User: The target is a RidA family protein from Alphaproteobacteria: MLKSITASDILAPFSAYSHGVVVPENSRLLFCSGQLGIAPDGMVPEGCAAQARLCFANIEAVLREAGMSLSNIVRINAFVTAREHLAPYMDVRNALFPAPYPASTLMIVSGFSRPEFVVEVEAVAAGPA

The starting nanobody is: DVQLVESGGGSVQAGGSLRLSCAASGRISDVKVMAWFRQAPGKEREFVVAIYGRGRDSSYADSVKGRFTISVDNAKDTVYLQMNSLKPEDTAVYYCAASDGLFLDPKDFDYWGLGTQVTVSS

The predicted pose of the binder on its target:
């Protein structure tokens, strides 16, 4: 069972994330490659929210291949191309993850391999051996 | 398994409103997406709207944005579709669907209701 950590001596989380997550002894780990907002048929929708939903759909499909689900996610690293994308991305993430939350990093980056991509998400997950 | 029962369909003149309900029961804790699809005679089933995170996020087809609103009553496990400013092209059988994944293609939905007819006359 994943154990979420909040340190009392630092600023409390101000969004839907944990300061850290402890993975149980004898867990198997899944390191998901970053996923872009592209559908299985190659379609890239307009807007960060629509692309973020696809990022998580793609990640969930990878998790399913390993017998895992979103509840197995330990941490999320997310990258957006502009400050205006922060809120739309977080709205999508927050809708998908109830407390206790994964650990999270969110950065603004200059771009991705194609100019229409505005968000990329990668995850680390853990489950029983 | 998840069972889905739609209600609230009927006939209305163009410009009118209807409210559809979808009552869910069974193993609903694994459901990540509930959605409405519709199918007009001779056409393929098309996406209308999805609701995620027990109401925390939603996504609409362009053709219904601003006219349709999805909501959920989590105490009753019931999803509602408020349809305003109805047009004759909204005439279809409306299906409630549920999935344990996050893709919105009809093939990715495991559970379907029997549908409820909506008829919009000009």
């Amino acid at each position: 069972m994943l154990k979420s950590i909040t340190a009392s001596d630092i600023l409390a989380p101000f969004s839907a994330y944990s300061h850290g997550v402890v993975v149980p002894e004898n867990s198997r780990l899944l390191f998901c490659s970053g996923q872009l907002g592209i559908a299985p048929d190659g379609m890239v929708p307009e807007g960060c929210a629509a692309q973020a939903r696809l990022c998580f759909a793609n990640i969930e499909a990878v998790l399913r291949e390993a017998g895992m689900s979103l509840s197995n996610i330990v941490r999320i690293n997310a990258f957006v191309t502009a400050r205006e994308h922060l809120a739309p991305y977080m709205d999508v993430r927050n809708a998908l993850f109830p407390a206790p939350y994964p650990a999270s990093t969110l950065m603004i980056v200059s771009g991705f391999s194609r100019p229409e991509f505005v968000v990329e998400v990668e995850a680390v997950a853990a489950g029983p051996a | 398994d998840v069972q889905l029962v739609e209600s609230g369909g009927g006939s209305v003149q163009a410009g009118g409103s209807l409210r559809l309900s979808c009552a869910a029961s069974g193993r609903i804790s694994d459901v990540k997406v509930m959605a409405w699809f519709r199918q007009a005679p001779g056409k393929e089933r098309e996406f209308v709207v999805a609701i995620y995170g027990r109401g925390r996020d939603s996504s609409y087809a362009d053709s219904v944005k601003g006219r349709f609103t999805i909501s959920v009553d989590n105490a009753k496990d019931t999803v509602y579709l408020q349809m305003n400013s109805l047009k004759p092209e909204d005439t279809a059988v409306y299906y409630c669907a549920a999935s344990d994944g996050l893709f919105l293609d009809p093939k990715d939905f495991d559970y379907w209701g029997l549908g409820t007819q909506v008829t919009v006359s000009s």

Where does it sit?

Model: On a mostly helical patch spanning the target's R53 to L70 and V92 to L96, beside the loop A39 to D41. In the binder's CDR3, L102 rests on the target's F56, A57 and L96, while CDR2 gathers around the target's R53, with the binder's D57 forming a salt bridge.

Numbering runs sequentially along each chain, without an antibody scheme. Structures and binding changes alike are computed from a model's view of each variant's interface, not measured.

User: The first variant combines G53D, D100A and F103T. The binder's G53 grazes the target's A95, D100 forms a salt bridge and backbone hydrogen bond with R64, and F103 lies against P40, L54, A57 and N58. What happens?

Model: Predicted affinity falls sharply, and no reliable pose emerges. Losing the large ring may matter, but the three substitutions cannot be separated.

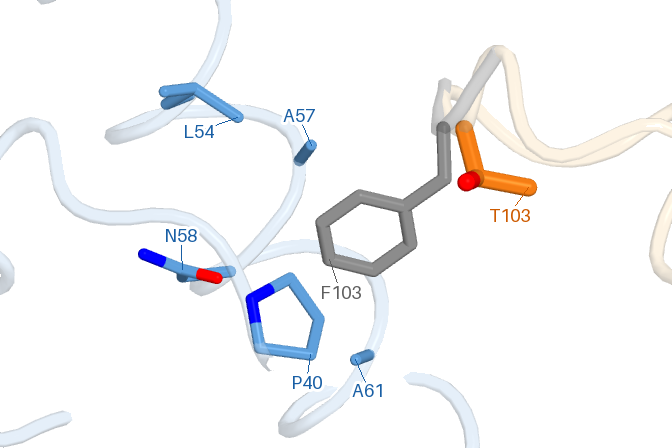
F103T laid onto the parent pose near the target's P40, L54, A57 and N58, with the old side chain gray, the new one orange and target residues blue. These views use one predicted model apiece and draw its polar contacts as dashes; the text follows the consensus of the predictions, so the two can differ.

User: What about G53W, S59D and F103H? The binder's S59 leans on the target's R53.

Model: The modelled interface deteriorates badly, again without a dependable pose. Histidine may be too small and polar here, or tryptophan too bulky for a glycine's place.

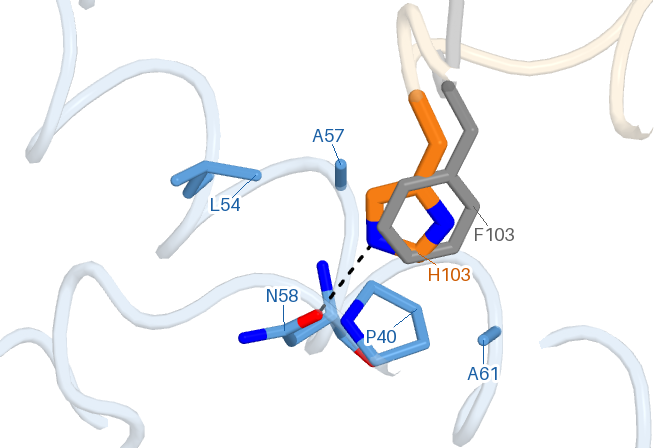
F103H with the target's P40, L54, A57 and N58.

User: And R56K with F103L? The binder's R56 touches the target's A95 and hydrogen-bonds to the N94 backbone.

Model: Predicted affinity falls steeply, and the model cannot place the binder with confidence. Leucine is hydrophobic but lacks a broad, flat face, which this patch may need.

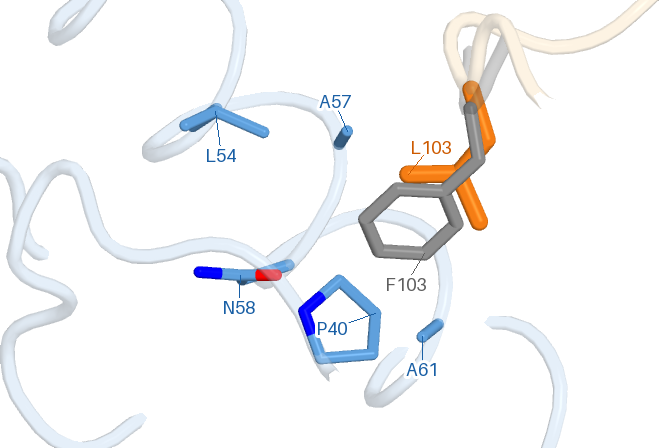
F103L beside the target's P40, L54, A57 and N58.

User: How does S59D fare alone, where serine meets the target's R53?

Model: Predicted affinity is essentially unchanged, so the parent sequence stays. Aspartate keeps the contact and adds a salt bridge to R53, perhaps redundant with the one from the binder's D57.

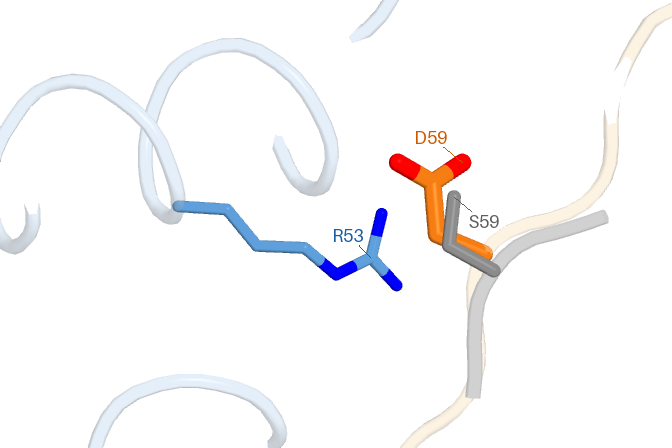
S59D next to the target's R53.

User: Next are R56K, F103Y and D105F. The binder's D105 has no lasting contact with the target.

Model: The modelled interface improves, and this becomes the parent sequence. Y103 keeps the ring's contacts and adds hydrogen bonds to the target's N58, including its backbone. F105 reaches the target's A39, P40 and D41, while K56 keeps A95 but loses the N94 bond.

Either aromatic could explain the gain. Since R56K is accommodated here, F103L looks the likelier cause of the earlier loss.

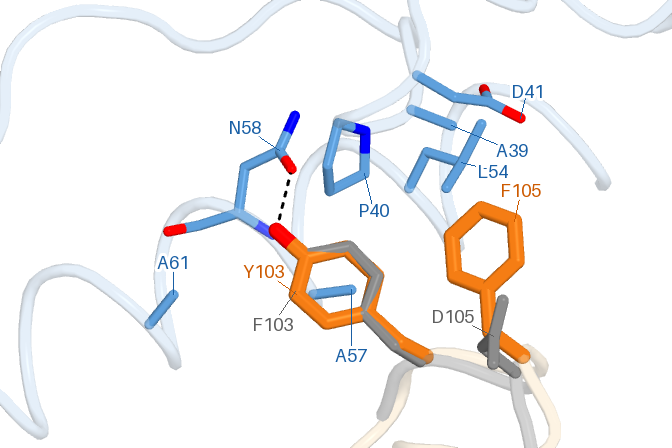
F103Y and D105F with the target's A39 to D41, L54, A57 and N58.

User: Then Y52N and Y103R? The binder's Y52 rests against the target's R53, and Y103 holds the patch around N58.

Model: Predicted affinity falls a long way, with no trustworthy pose. Two rings disappear together, and a flexible, charged arginine probably suits the largely nonpolar patch poorly.

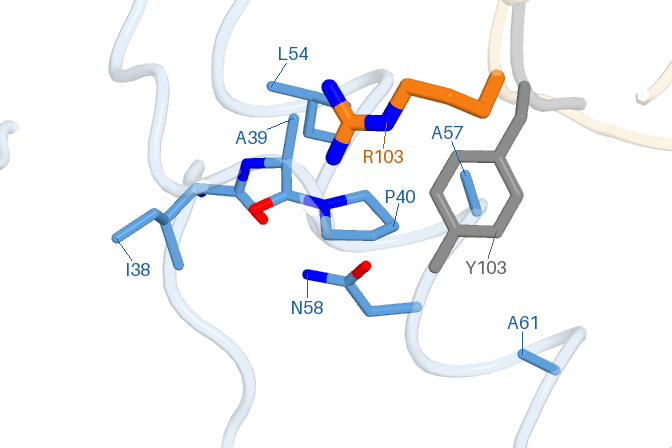
Y103R laid onto the parent pose near the target's P40, L54, A57 and N58.

User: What of D100V and F105W? The binder's D100 pairs with the target's R64, and F105 covers A39 to D41.

Model: The modelled interface deteriorates. V100 only brushes the target's E60 and R64, and W105 keeps P40 and D41 but misses A39. Either substitution could be responsible.

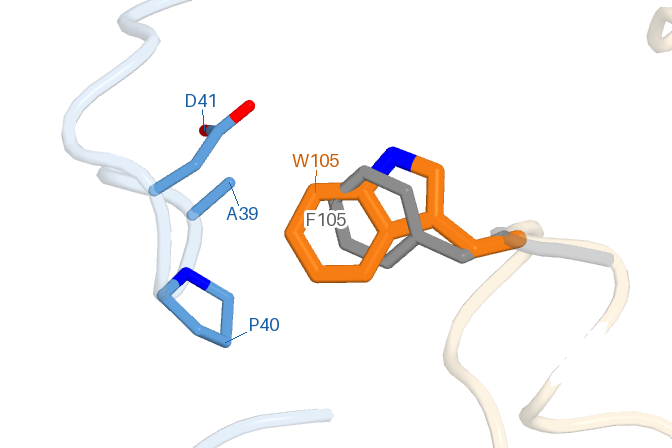
F105W against the target's A39, P40 and D41.

User: And K56P alone, where lysine lies on the target's A95?

Model: Predicted affinity falls markedly. Proline makes no stable contact, although the binder's D57 now meets the target's V92. Besides losing A95, proline restricts the backbone and may distort CDR2.

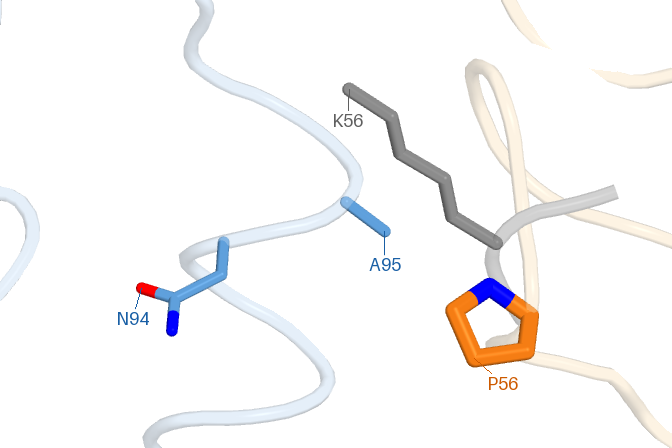
K56P near the target's N94 and A95.

User: Suppose D100R comes with F105Y, changing the residues that face the target's R64 and the loop around P40?

Model: The modelled interface holds about level, and the parent sequence is kept. R100 has no persistent contact, and Y105 trades packing for a hydrogen bond to the target's D41. The salt bridge to R64 may be dispensable, unless the two effects cancel.

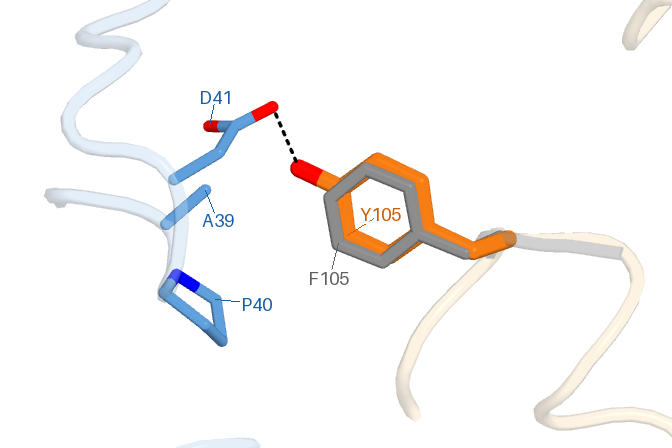
F105Y with the target's A39, P40 and D41.

User: How about S58A with D100H? The binder's S58 hydrogen-bonds through its backbone to the target's R53, and D100 still pairs with R64.

Model: Predicted affinity rises, and both substitutions enter the parent sequence. The binder's A58 keeps the backbone bond, which needs no hydroxyl, while H100 only skims the target's R64. These contacts do not explain the gain.

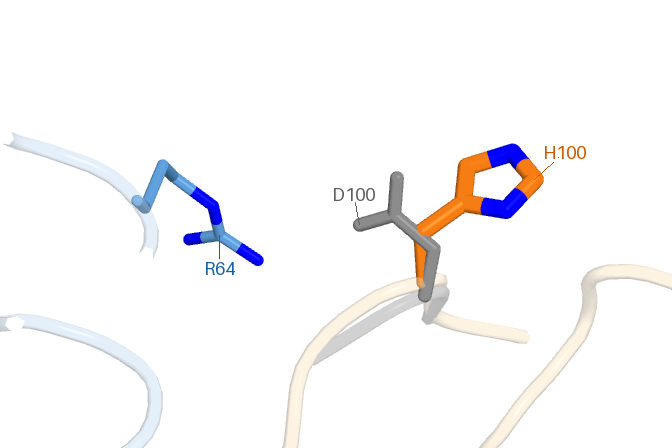
D100H beside the target's R64.

User: Next, K56F and Y103L, replacing the lysine on the target's A95 and the tyrosine bonded to N58?

Model: The modelled interface deteriorates severely, leaving no credible pose. This echoes the earlier leucine at 103, though K56F may contribute.

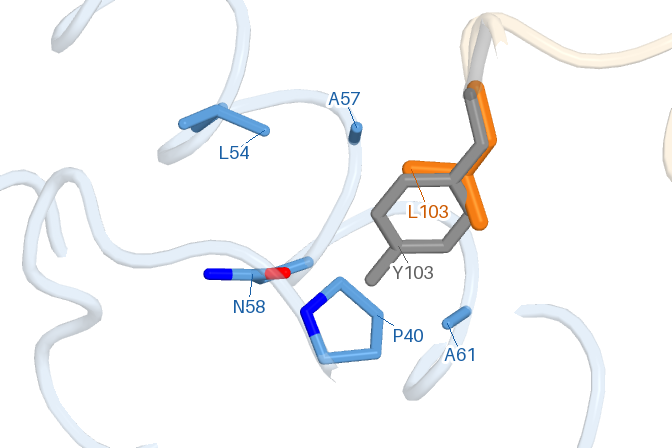
Y103L laid onto the parent pose near the target's P40, L54, A57 and N58.

User: What does K32L do in CDR1? The binder's K32 starts out against the target's L70 and near R64, but has no steady contact in the current parent sequence.

Model: Predicted affinity rises substantially, and L32 is carried forward. It settles against the target's E60 and L70. Leucine probably supplies a good nonpolar fit while removing a positive charge near R64.

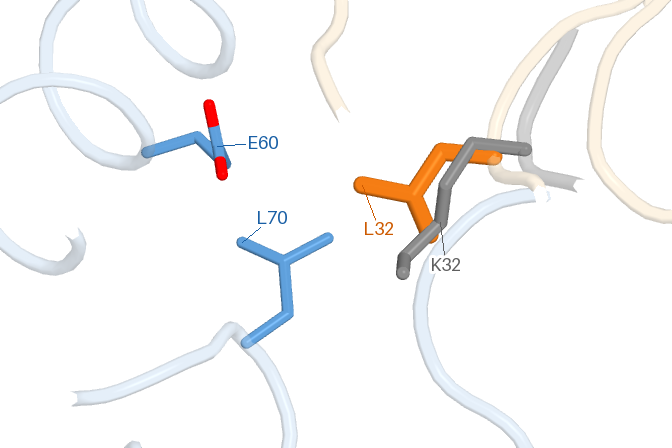
K32L with the target's E60 and L70.

User: And Y103G alone? The tyrosine now touches the target's P40, L54, A57, N58 and A61, with a hydrogen bond to N58.

Model: There is a large fall in predicted affinity. Glycine scarcely reaches the target's A57, and contact with E60 passes from the binder's L32 to L102. This isolates position 103, whose side chain appears to anchor the interface.

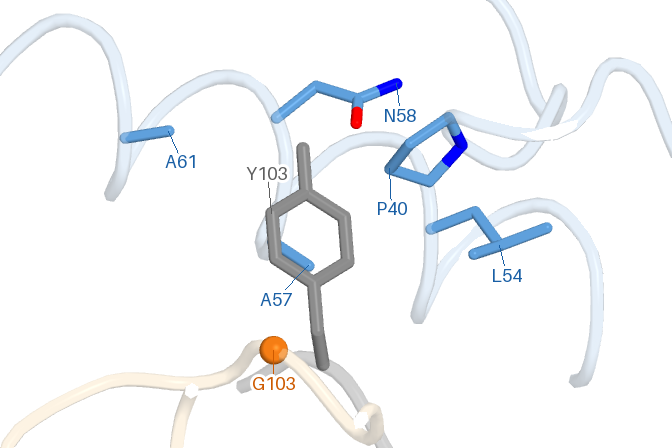
Y103G with the target's P40, L54, A57, N58 and A61.

User: What about Y52F, S59Q and G101A? The binder's Y52 and S59 both touch the target's R53, while G101 grazes E60 and R64.

Model: The modelled interface deteriorates. All those contacts survive, and Q59 even adds a hydrogen bond to R53, so the contacts leave the decline unexplained.

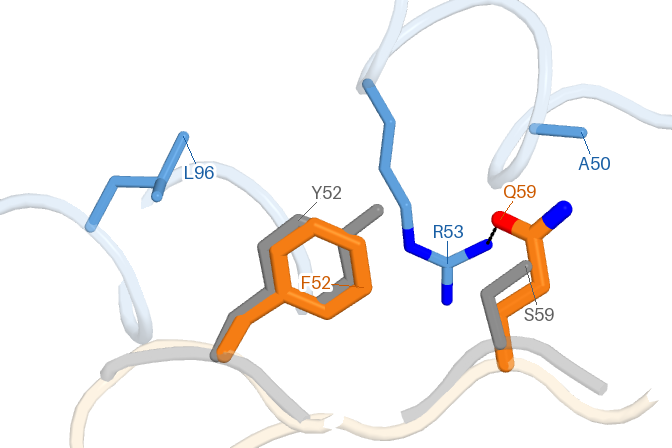
S59Q and Y52F with the target's A50, R53 and L96.

User: Then L32K, Y52F and A58D? The binder's L32 sits on the target's E60 and L70, and the other two engage R53.

Model: Predicted affinity falls heavily. K32 forms a salt bridge with the target's E60 but gives up leucine's packing. F52 and D58 keep their R53 contacts, while the binder's S59 loses R53 and Y103 no longer packs against N58. Reversing the favorable K32L probably accounts for much of this.

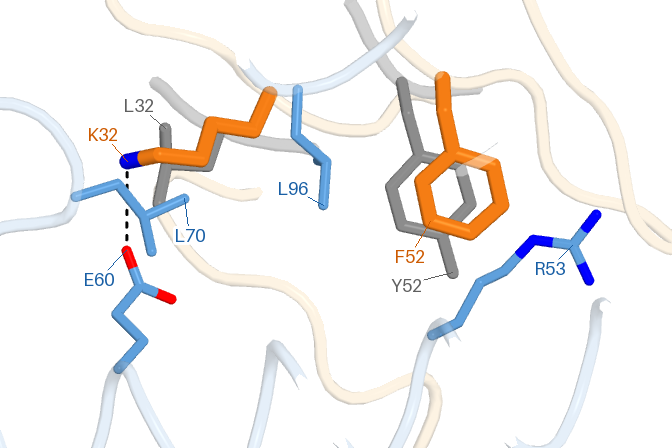
L32K and Y52F with the target's R53, E60, L70 and L96.

User: How do L32V, S59P and Y103W fare? They alter the contacts with the target's E60 and L70, with R53, and with the patch around N58.

Model: The modelled interface deteriorates greatly. V32 loses steady contact, and W103 retains only the target's P40 and A57. P59 still touches R53, but the binder's A58 loses its backbone bond. New contacts from the binder's Y52 to L96 and L102 to E60 do not compensate. Valine may be too short and tryptophan too wide, though neither is tested alone.

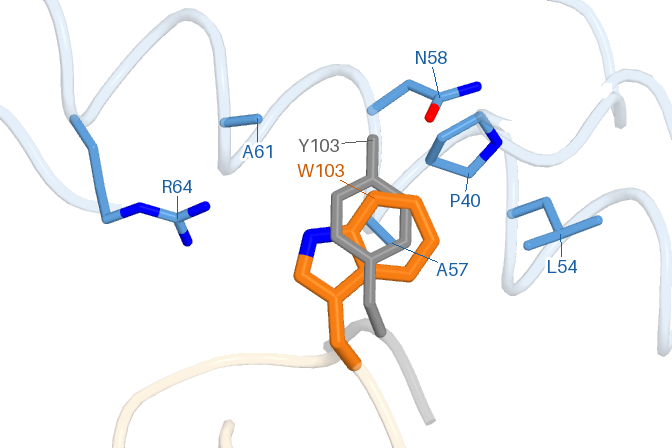
Y103W with the target's P40, L54, A57, N58 and A61.

User: And K56T, S59D and G101S? The binder's K56 rests on the target's A95, S59 on R53, and G101 lightly meets E60 and R64.

Model: Predicted affinity falls. T56 hardly reaches A95, D59 again forms a salt bridge with R53, and S101 remains marginal. The binder's Y103 also stops packing against the target's N58. Since S59D alone is neutral in an earlier parent sequence, the other two are likelier causes.

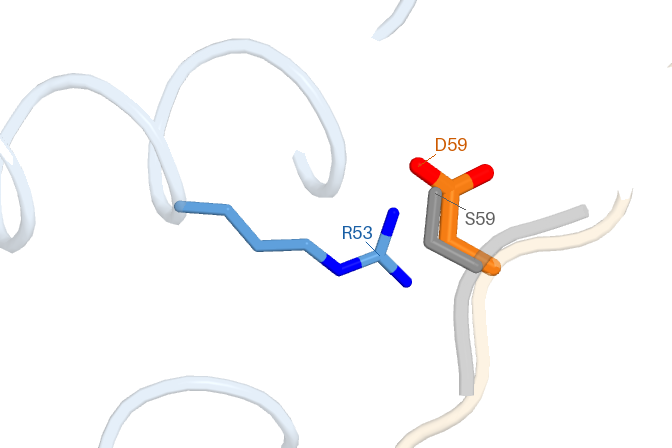
S59D beside the target's R53.

User: Which design comes out best overall?

Model: The one carrying K32L, R56K, S58A, D100H, F103Y and D105F. Its predicted affinity is far above the starting design's, and its interface is modelled with confidence.

Its sequence is: DVQLVESGGGSVQAGGSLRLSCAASGRISDVLVMAWFRQAPGKEREFVVAIYGRGKDASYADSVKGRFTISVDNAKDTVYLQMNSLKPEDTAVYYCAASHGLYLFPKDFDYWGLGTQVTVSS

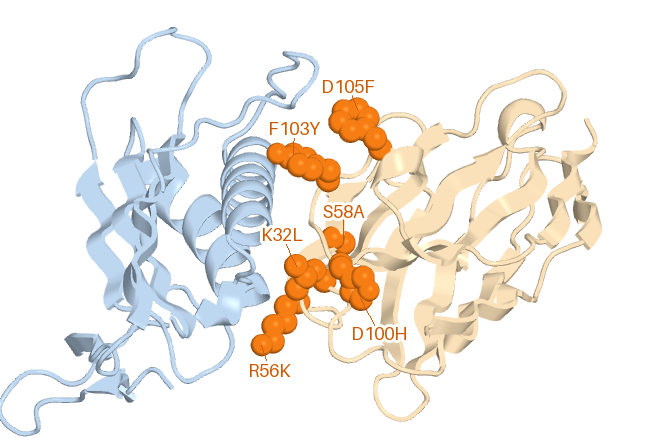
The final complex, with the target pale blue, the binder pale orange and side chains that differ from the start as orange spheres.

User: So what does this target want from a binder?

Model: The predictions favor a central aromatic at binder position 103, preferably tyrosine, covering the target's P40, L54, A57 and A61 and hydrogen-bonding to N58. They also favor leucine at 32, against the target's E60 and L70. The binder's L102 and D57 are never varied, but supply nonpolar packing and a salt bridge to the target's R53.

Around that core, the best design has Y52, S59 and the A58 backbone on the target's R53, lysine at 56 reaching A95, H100 making a backbone bond to R64, and F105 on D41.

The predictions argue against proline at 56, lysine at 32 and glycine at 103, and every variant lacking phenylalanine or tyrosine at 103 fares much worse. Added salt bridges bring no evident predicted gain, so well-fitted packing looks the better priority.